A mixed surface poses an awkward chemical problem: a binder has to cover its greasy side chains while giving the polar groups among them something in exchange for the water they lose. This site on an AsnC family transcriptional regulator was such a surface, with leucines, isoleucines and a phenylalanine lying among serines, threonines and glutamates.

Target sequence: MADEEIASDTEYESAVENDDGVDIDSIDEGVLFALQRDARKVTINEIAEYVDVSPSTVRNRIDNMEEEGVIEGYEPKINYEKAGFSLRLLFICTADPNDRTNVASDVLDIVGVVNVIEMITSENNLYIETIATGTGDLIRLTNELNEYGLNVHSSEIITKNYSQPWGHFKQDISQ

Starting minibinder: SSLYDKLVDALRPASEASDGDKMYEEFKKFVKRYGVTEDQAYSFVRQAKARGNIKVIIIVQVYLARQ

Backbone model:
Amino acid sequence: MADEEIASDTEYESAVENDDGVDIDSIDEGVLFALQRDARKVTINEIAEYVDVSPSTVRNRIDNMEEEGVIEGYEPKINYEKAGFSLRLLFICTADPNDRTNVASDVLDIVGVVNVIEMITSENNLYIETIATGTGDLIRLTNELNEYGLNVHSSEIITKNYSQPWGHFKQDISQ
Amino acid sequence: SSLYDKLVDALRPASEASDGDKMYEEFKKFVKRYGVTEDQAYSFVRQAKARGNIKVIIIVQVYLARQ
Repeated sequence: MADEEIASDTEYESAVENDDGVDIDSIDEGVLFALQRDARKVTINEIAEYVDVSPSTVRNRIDNMEEEGVIEGYEPKINYEKAGFSLRLLFICTADPNDRTNVASDVLDIVGVVNVIEMITSENNLYIETIATGTGDLIRLTNELNEYGLNVHSSEIITKNYSQPWGHFKQDISQ
Repeated sequence: SSLYDKLVDALRPASEASDGDKMYEEFKKFVKRYGVTEDQAYSFVRQAKARGNIKVIIIVQVYLARQ
């Protein structure tokens, strides 16, 4: 009997190997680590040196991970305050569980919504990150979220966001 | 009535008009009028959260972030 790691949205069946349970190796992990540090400036040759394979191997591994959905895309990390936009809020909302995934996708159409985090719980299950141009804009955002059927319970001001590559991907390769 | 109730009353016209910029200006006037301390402003957020008053939550949080 296969071990299952995924429950509901996050479960998986470990005994079945296919595109849904993509098997990545240490080369793939090193590629991911290098891309997470700086996907824009790192070169294929630099990644190849890091993981000790050919550049063509690196290109193939990236292509495969993109095709299989391990790499979902690339985006710049933006300091919105330096870009002139200091009002970054996290709205804590409840969507009807029957419609939660569809609403999560749909609210990205609201101008100012930049990130949506879906939780598996029945309440407080959509955390919606927004960038606003002023207090009037924040009230507009609240009204538009309500129009999508969300119950907006609360908000928090986001002051800083810190991130780093997942250390598990780091390769213990000299240099 | 409590200071929070006075705050809600002071903000009500702008809140009902969904005018966030005016709500913010009225809150600043309220702070000056009543000598609202930072601790009292945090208390307003807690009270607004308990009552589900999202517009007051937003306005007071923006004020606190700008201090």

All structures and outcomes here were computed rather than measured, so every verdict on binding is a prediction from a modeled interface. Each mutant was made from the best design so far, the incumbent, and compared with it. The binder has 67 residues, and all higher numbers below belong to the target.

## Mutant 1: Ile54Tyr, Ile58Phe

In the Ile54Tyr and Ile58Phe mutant, predicted recognition of the target was poorer. Both isoleucines sat on binder helix 4, Ile54 against the target's Thr142, Val152 and Ser154, and Ile58 in a hydrophobic patch of Leu89, Phe91 and Leu138. Aromatic rings may have been too bulky, but the mutant could not be placed reliably on the target.

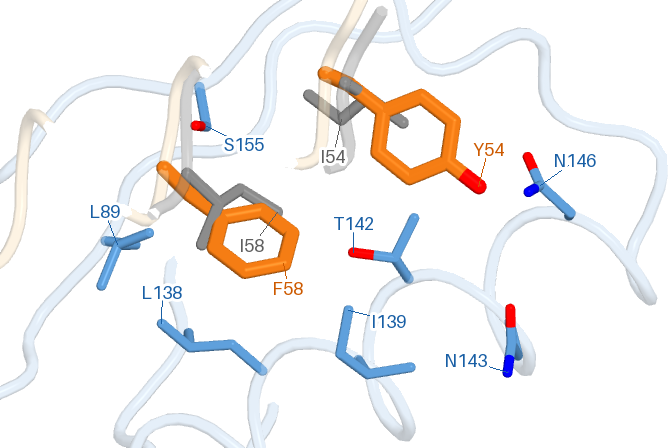
Ile54Tyr and Ile58Phe, with old side chains in gray, new ones in orange, and target residues including Leu89, Leu138 and Thr142 in blue. Dashes in these pictures mark polar contacts in a single prediction; a bond that most other predictions lack is treated as absent in the text.

## Mutant 2: Lys49Leu, Ile58Thr, Gln61Leu

With Lys49Leu, Ile58Thr and Gln61Leu on the binder, predicted affinity fell far below the incumbent's. Lys49, on helix 3, had formed a salt bridge with target Glu156, while Gln61 had hydrogen-bonded to Ser155 and Glu156. Leucine side chains can do neither, and threonine offers less hydrophobic surface than isoleucine. Any of these could have mattered, as no trustworthy arrangement emerged.

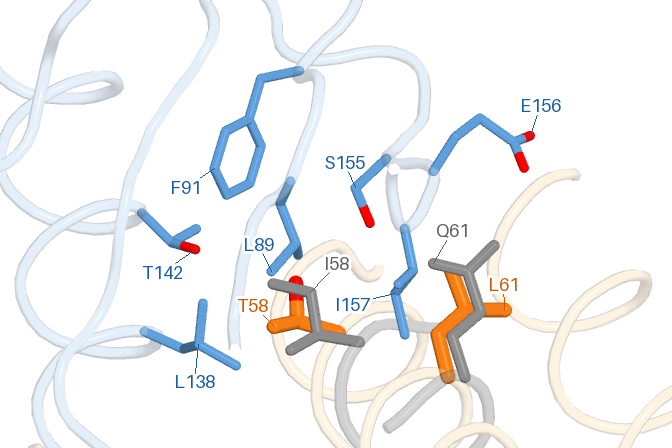
Ile58Thr and Gln61Leu beside target Leu89, Phe91, Ser155 and Glu156.

## Mutant 3: Ser18His, Lys55Phe, Ala65Tyr

Ser18His, Lys55Phe and Ala65Tyr were evaluated together, and the binding prediction was strongly favorable. In a binder loop, His18 hydrogen-bonded to target Asn143, which serine had only grazed. On helix 4, Phe55 covered Thr142 as well as Ile139. Where alanine had touched only Ile157, Tyr65 also reached Ser86 and Thr159 and hydrogen-bonded to the Ser86 backbone.

The broader coverage apparently outweighed a lost backbone bond from binder Asp21 to Thr135, though no single edit could take the credit. All three were carried forward.

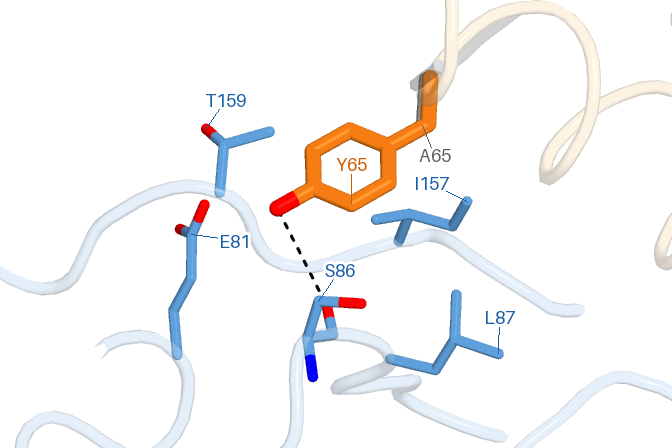
Ala65Tyr among target Ser86, Ile157 and Thr159.

## Mutant 4: Lys49Glu, Phe55Leu

In the Lys49Glu and Phe55Leu mutant, modeled recognition was far poorer. Glu49 put a negative charge beside target Glu156, probably turning attraction into repulsion. The smaller Leu55 kept Ile139 but no longer reached Thr142, and the hydrogen bonds from binder His18 and Gly20 also disappeared.

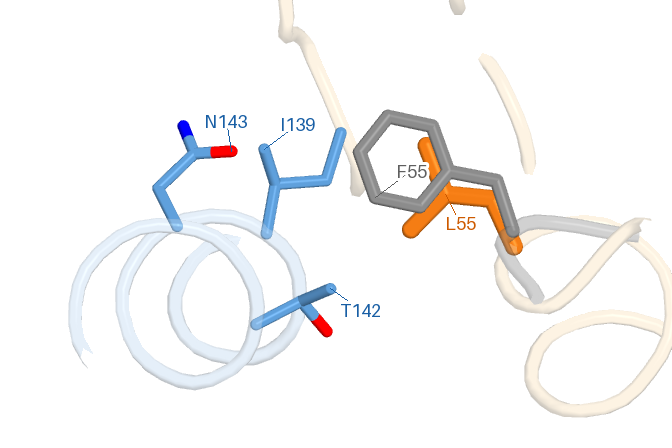
Phe55Leu next to target Ile139, Thr142 and Asn143.

## Mutant 5: Gly20Gln, Ile58Tyr, Val62Ile

Gly20Gln, Ile58Tyr and Val62Ile sharply decreased expected affinity. The backbone of Gly20, on helix 2, had hydrogen-bonded to target Thr135, and Val62 had rested against Leu87 and Thr135, a turn away from Ile58. All three side chains grew, so crowding was plausible, but the modeled complex was too uncertain to show it.

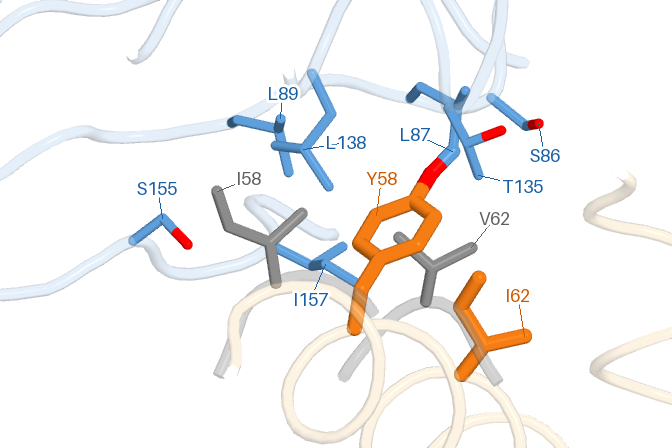
Ile58Tyr and Val62Ile with target Leu87, Leu89, Thr135 and Leu138.

## Mutant 6: Lys49Asn

Lys49Asn was evaluated alone, and its predicted effect on binding was unfavorable. The short, neutral asparagine gave up the salt bridge to target Glu156 and merely brushed His153 and Ser154. Binder Gln61 lost its bond to Glu156 too. This suggested that lysine's reach and charge were useful here.

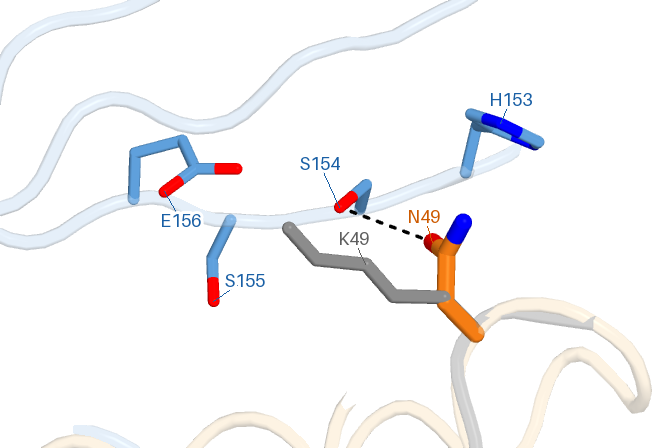
Lys49Asn near target His153, Ser154 and Glu156.

## Mutant 7: His18Leu, Ile59Met, Tyr65Leu

With His18Leu, Ile59Met and Tyr65Leu, computed recognition was poorer. Leu18 traded the Asn143 hydrogen bond for contact with Ile139, and position 59 shifted from Thr135 to Ile139. Leu65 still touched Ser86 and Ile157 but lost Thr159 and the backbone bond. The new greasy contacts seemed not to repay the polar ones surrendered.

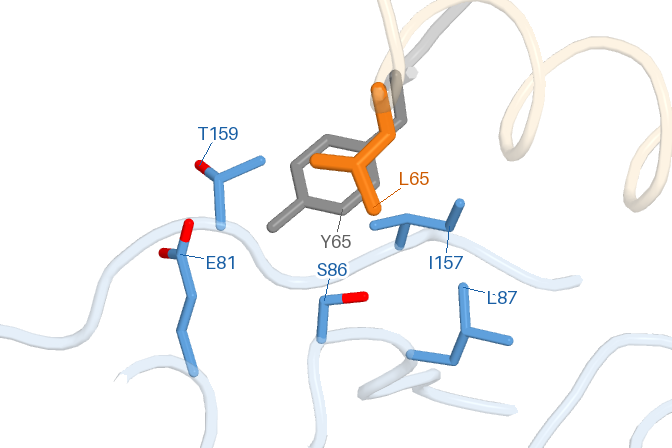
Tyr65Leu beside target Ser86, Ile157 and Thr159.

## Mutant 8: Ile57Leu

With Ile57Leu on the binder, predicted affinity increased over the incumbent's. Isoleucine had only skimmed the target strand from His153 to Ser155, whereas leucine settled against Ser154. Leucine branches farther from the backbone and generally suits helices better, and either property may have helped. The edit was kept, even though Gln61 lost its bond to Glu156.

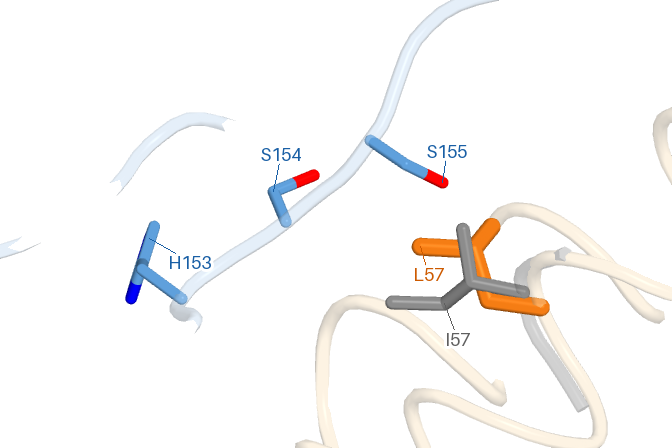
Ile57Leu alongside target His153, Ser154 and Ser155.

## Mutant 9: Lys49Phe, Tyr65Phe

For Lys49Phe with Tyr65Phe, the computed call on binding was strongly unfavorable. Phe49 leaned on target Ser154 in place of the Glu156 salt bridge. Phe65 kept the ring's contacts with Ser86, Leu87, Ile157 and Thr159, but had no hydroxyl for the Ser86 backbone. Both polar losses probably contributed, and binder Ile58 also slipped off Leu89.

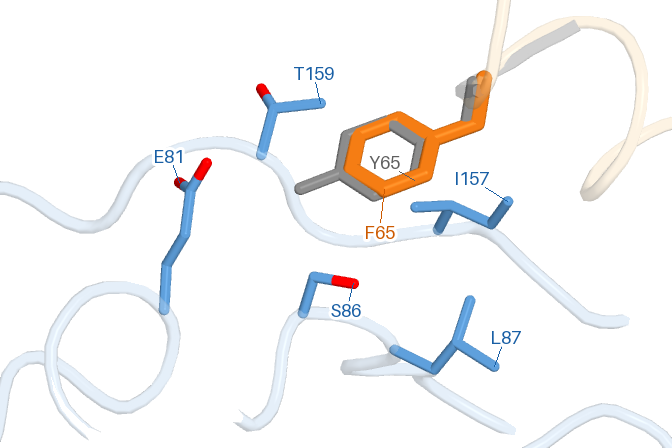
Tyr65Phe among target Ser86, Leu87, Ile157 and Thr159.

## Mutant 10: Ile54Val, Ile58Gln, Tyr65Phe

In the Ile54Val, Ile58Gln and Tyr65Phe mutant, recognition was predicted to be poorer. Val54 hardly reached target Val152, and Phe65 again lacked the Ser86 bond. Gln58 kept Leu138 and found hydrogen bonds to Thr142 and Ser155, but left Leu89 and Phe91. Burying an amide costs it its water, so those new bonds may have gained little.

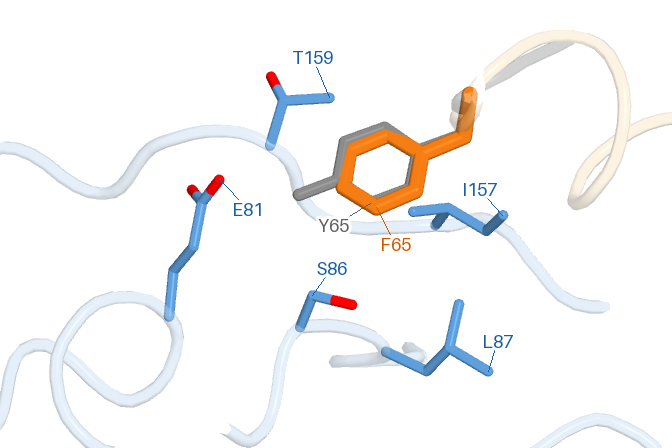
Tyr65Phe with target Glu81, Ser86, Leu87 and Ile157.

## Mutant 11: His18Leu, Arg66Gln

His18Leu and Arg66Gln lowered modeled affinity relative to the incumbent. Leu18 again abandoned target Asn143 for Ile139, while position 66 stayed at the fringe of the interface, near Leu87. The missing histidine bond was the likelier cause, although the edits were not separated.

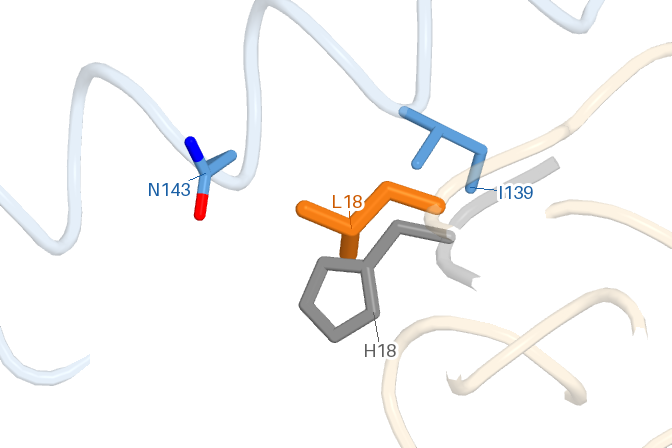
His18Leu near target Ile139 and Asn143.

## Mutant 12: Lys49Pro, Tyr65Trp

Lys49Pro and Tyr65Trp were assessed together, and the binding prediction was unfavorable. Proline removed the Glu156 salt bridge and may have strained helix 3. Trp65 preserved the hydrogen bond to the target's Ser86 backbone and still covered Ile157 and Thr159, but no longer nestled against Ser86 or Leu87. Binder Ile58 also lost Leu89.

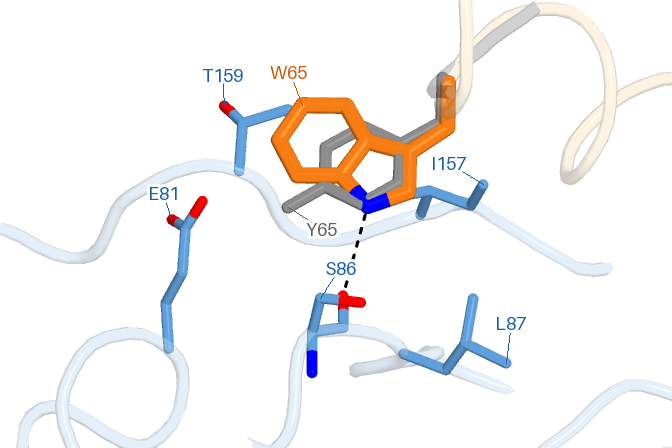
Tyr65Trp beside target Ser86, Leu87, Ile157 and Thr159.

## Mutant 13: Ile58Thr, Arg66Ser

In the Ile58Thr and Arg66Ser mutant, expected recognition was far poorer. Thr58 kept target Leu138 and hydrogen-bonded to Ser155, but lost Leu89 and Phe91, while binder Gly20 and Ile59 let go of Thr135. Ser66 made no lasting contact. Since Arg66 had made little, an underfilled hydrophobic patch was the more plausible explanation.

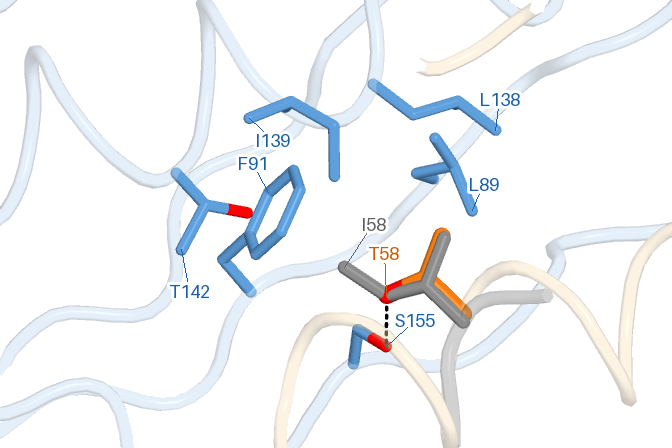
Ile58Thr with target Leu89, Phe91, Leu138 and Ser155.

## Mutant 14: Tyr34Glu, Tyr42Arg

With Tyr34Glu and Tyr42Arg on the binder, computed affinity increased, and both edits joined the incumbent. Neither position, on helices 2 and 3 respectively, touched the target consistently before or after, so the contacts did not explain the gain.

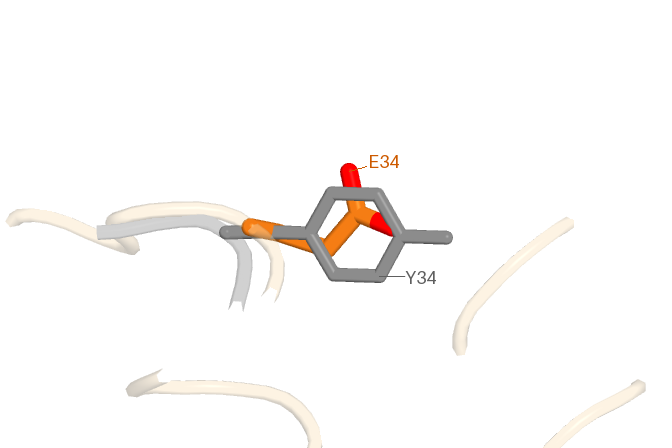
Tyr34Glu, with no target residue close enough to be drawn.

## Mutant 15: Phe55Tyr, Ile59Val, Gln61Arg

The predicted effect of Phe55Tyr, Ile59Val and Gln61Arg on binding was strongly unfavorable. Tyr55 kept phenylalanine's contacts, but Val59 fell short of target Thr135. Arg61 gained a salt bridge to Glu156 and held the Ser155 backbone while losing that serine's side chain. Nearby, Leu57 lost Ser154 and Ile58 lost Leu89, suggesting a shifted fit that the new contacts could not offset.

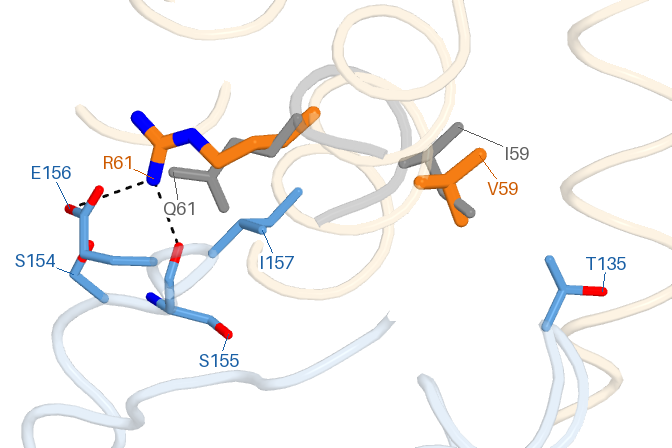
Gln61Arg and Ile59Val with target Thr135, Ser155 and Glu156.

## Mutant 16: Phe55Lys, Leu57Gln, Tyr65Leu

With Phe55Lys, Leu57Gln and Tyr65Leu, modeled recognition was far poorer. Lys55 retained only target Ile139, and Leu65 only Ile157. Gln57 exchanged the Ser154 contact for a bond to the Ser155 backbone, while Gln61 lost its bond to that serine's side chain. Removing both aromatic rings probably sacrificed too much coverage.

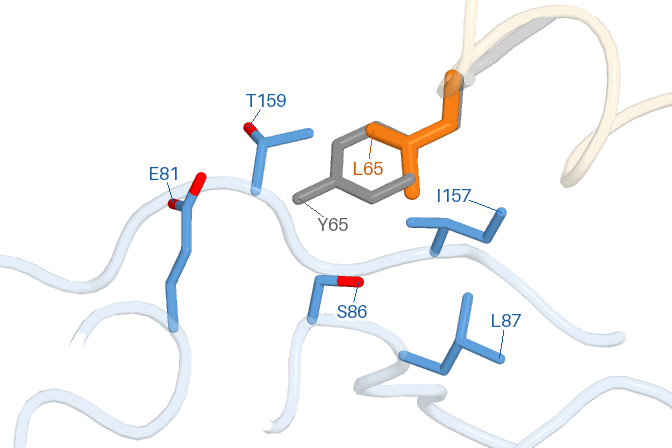
Tyr65Leu among target Ser86, Leu87, Ile157 and Thr159.

## What this target wants

The best design combined Ser18His, Tyr34Glu, Tyr42Arg, Lys55Phe, Ile57Leu and Ala65Tyr. It was predicted to bind far better than the start, through a confidently modeled interface.

Final sequence: SSLYDKLVDALRPASEAHDGDKMYEEFKKFVKREGVTEDQARSFVRQAKARGNIFVLIIVQVYLYRQ

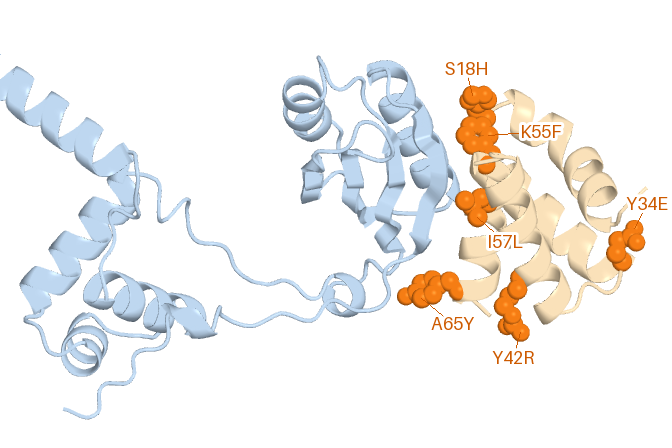
The final complex, with the target in pale blue, the binder in pale orange and side chains changed from the start as orange spheres.

The predictions favored an interface carried mainly by binder helix 4, with an aliphatic center: Ile58 on the target's Leu89, Phe91 and Leu138, surrounded by Ile54, Leu57, Ile59 and Val62. They favored aromatic rings farther out, with Phe55 over Ile139 and Thr142 and Tyr65 both covering surface and bonding to the Ser86 backbone.

Around that core, they favored matched polar partners: a positive Lys49 for Glu156, His18 for Asn143 and Gln61 for Ser155, with Gly20, Asp21 and Tyr24 gathered at Thr135.

They argued against removing the charge at 49, putting aromatic or polar residues at 58, or trading the rings at 18, 55 and 65 for leucine, though most of this evidence came from combined edits. Mutants that gained a hydrogen bond or salt bridge while giving up hydrophobic contact were repeatedly predicted to bind less well.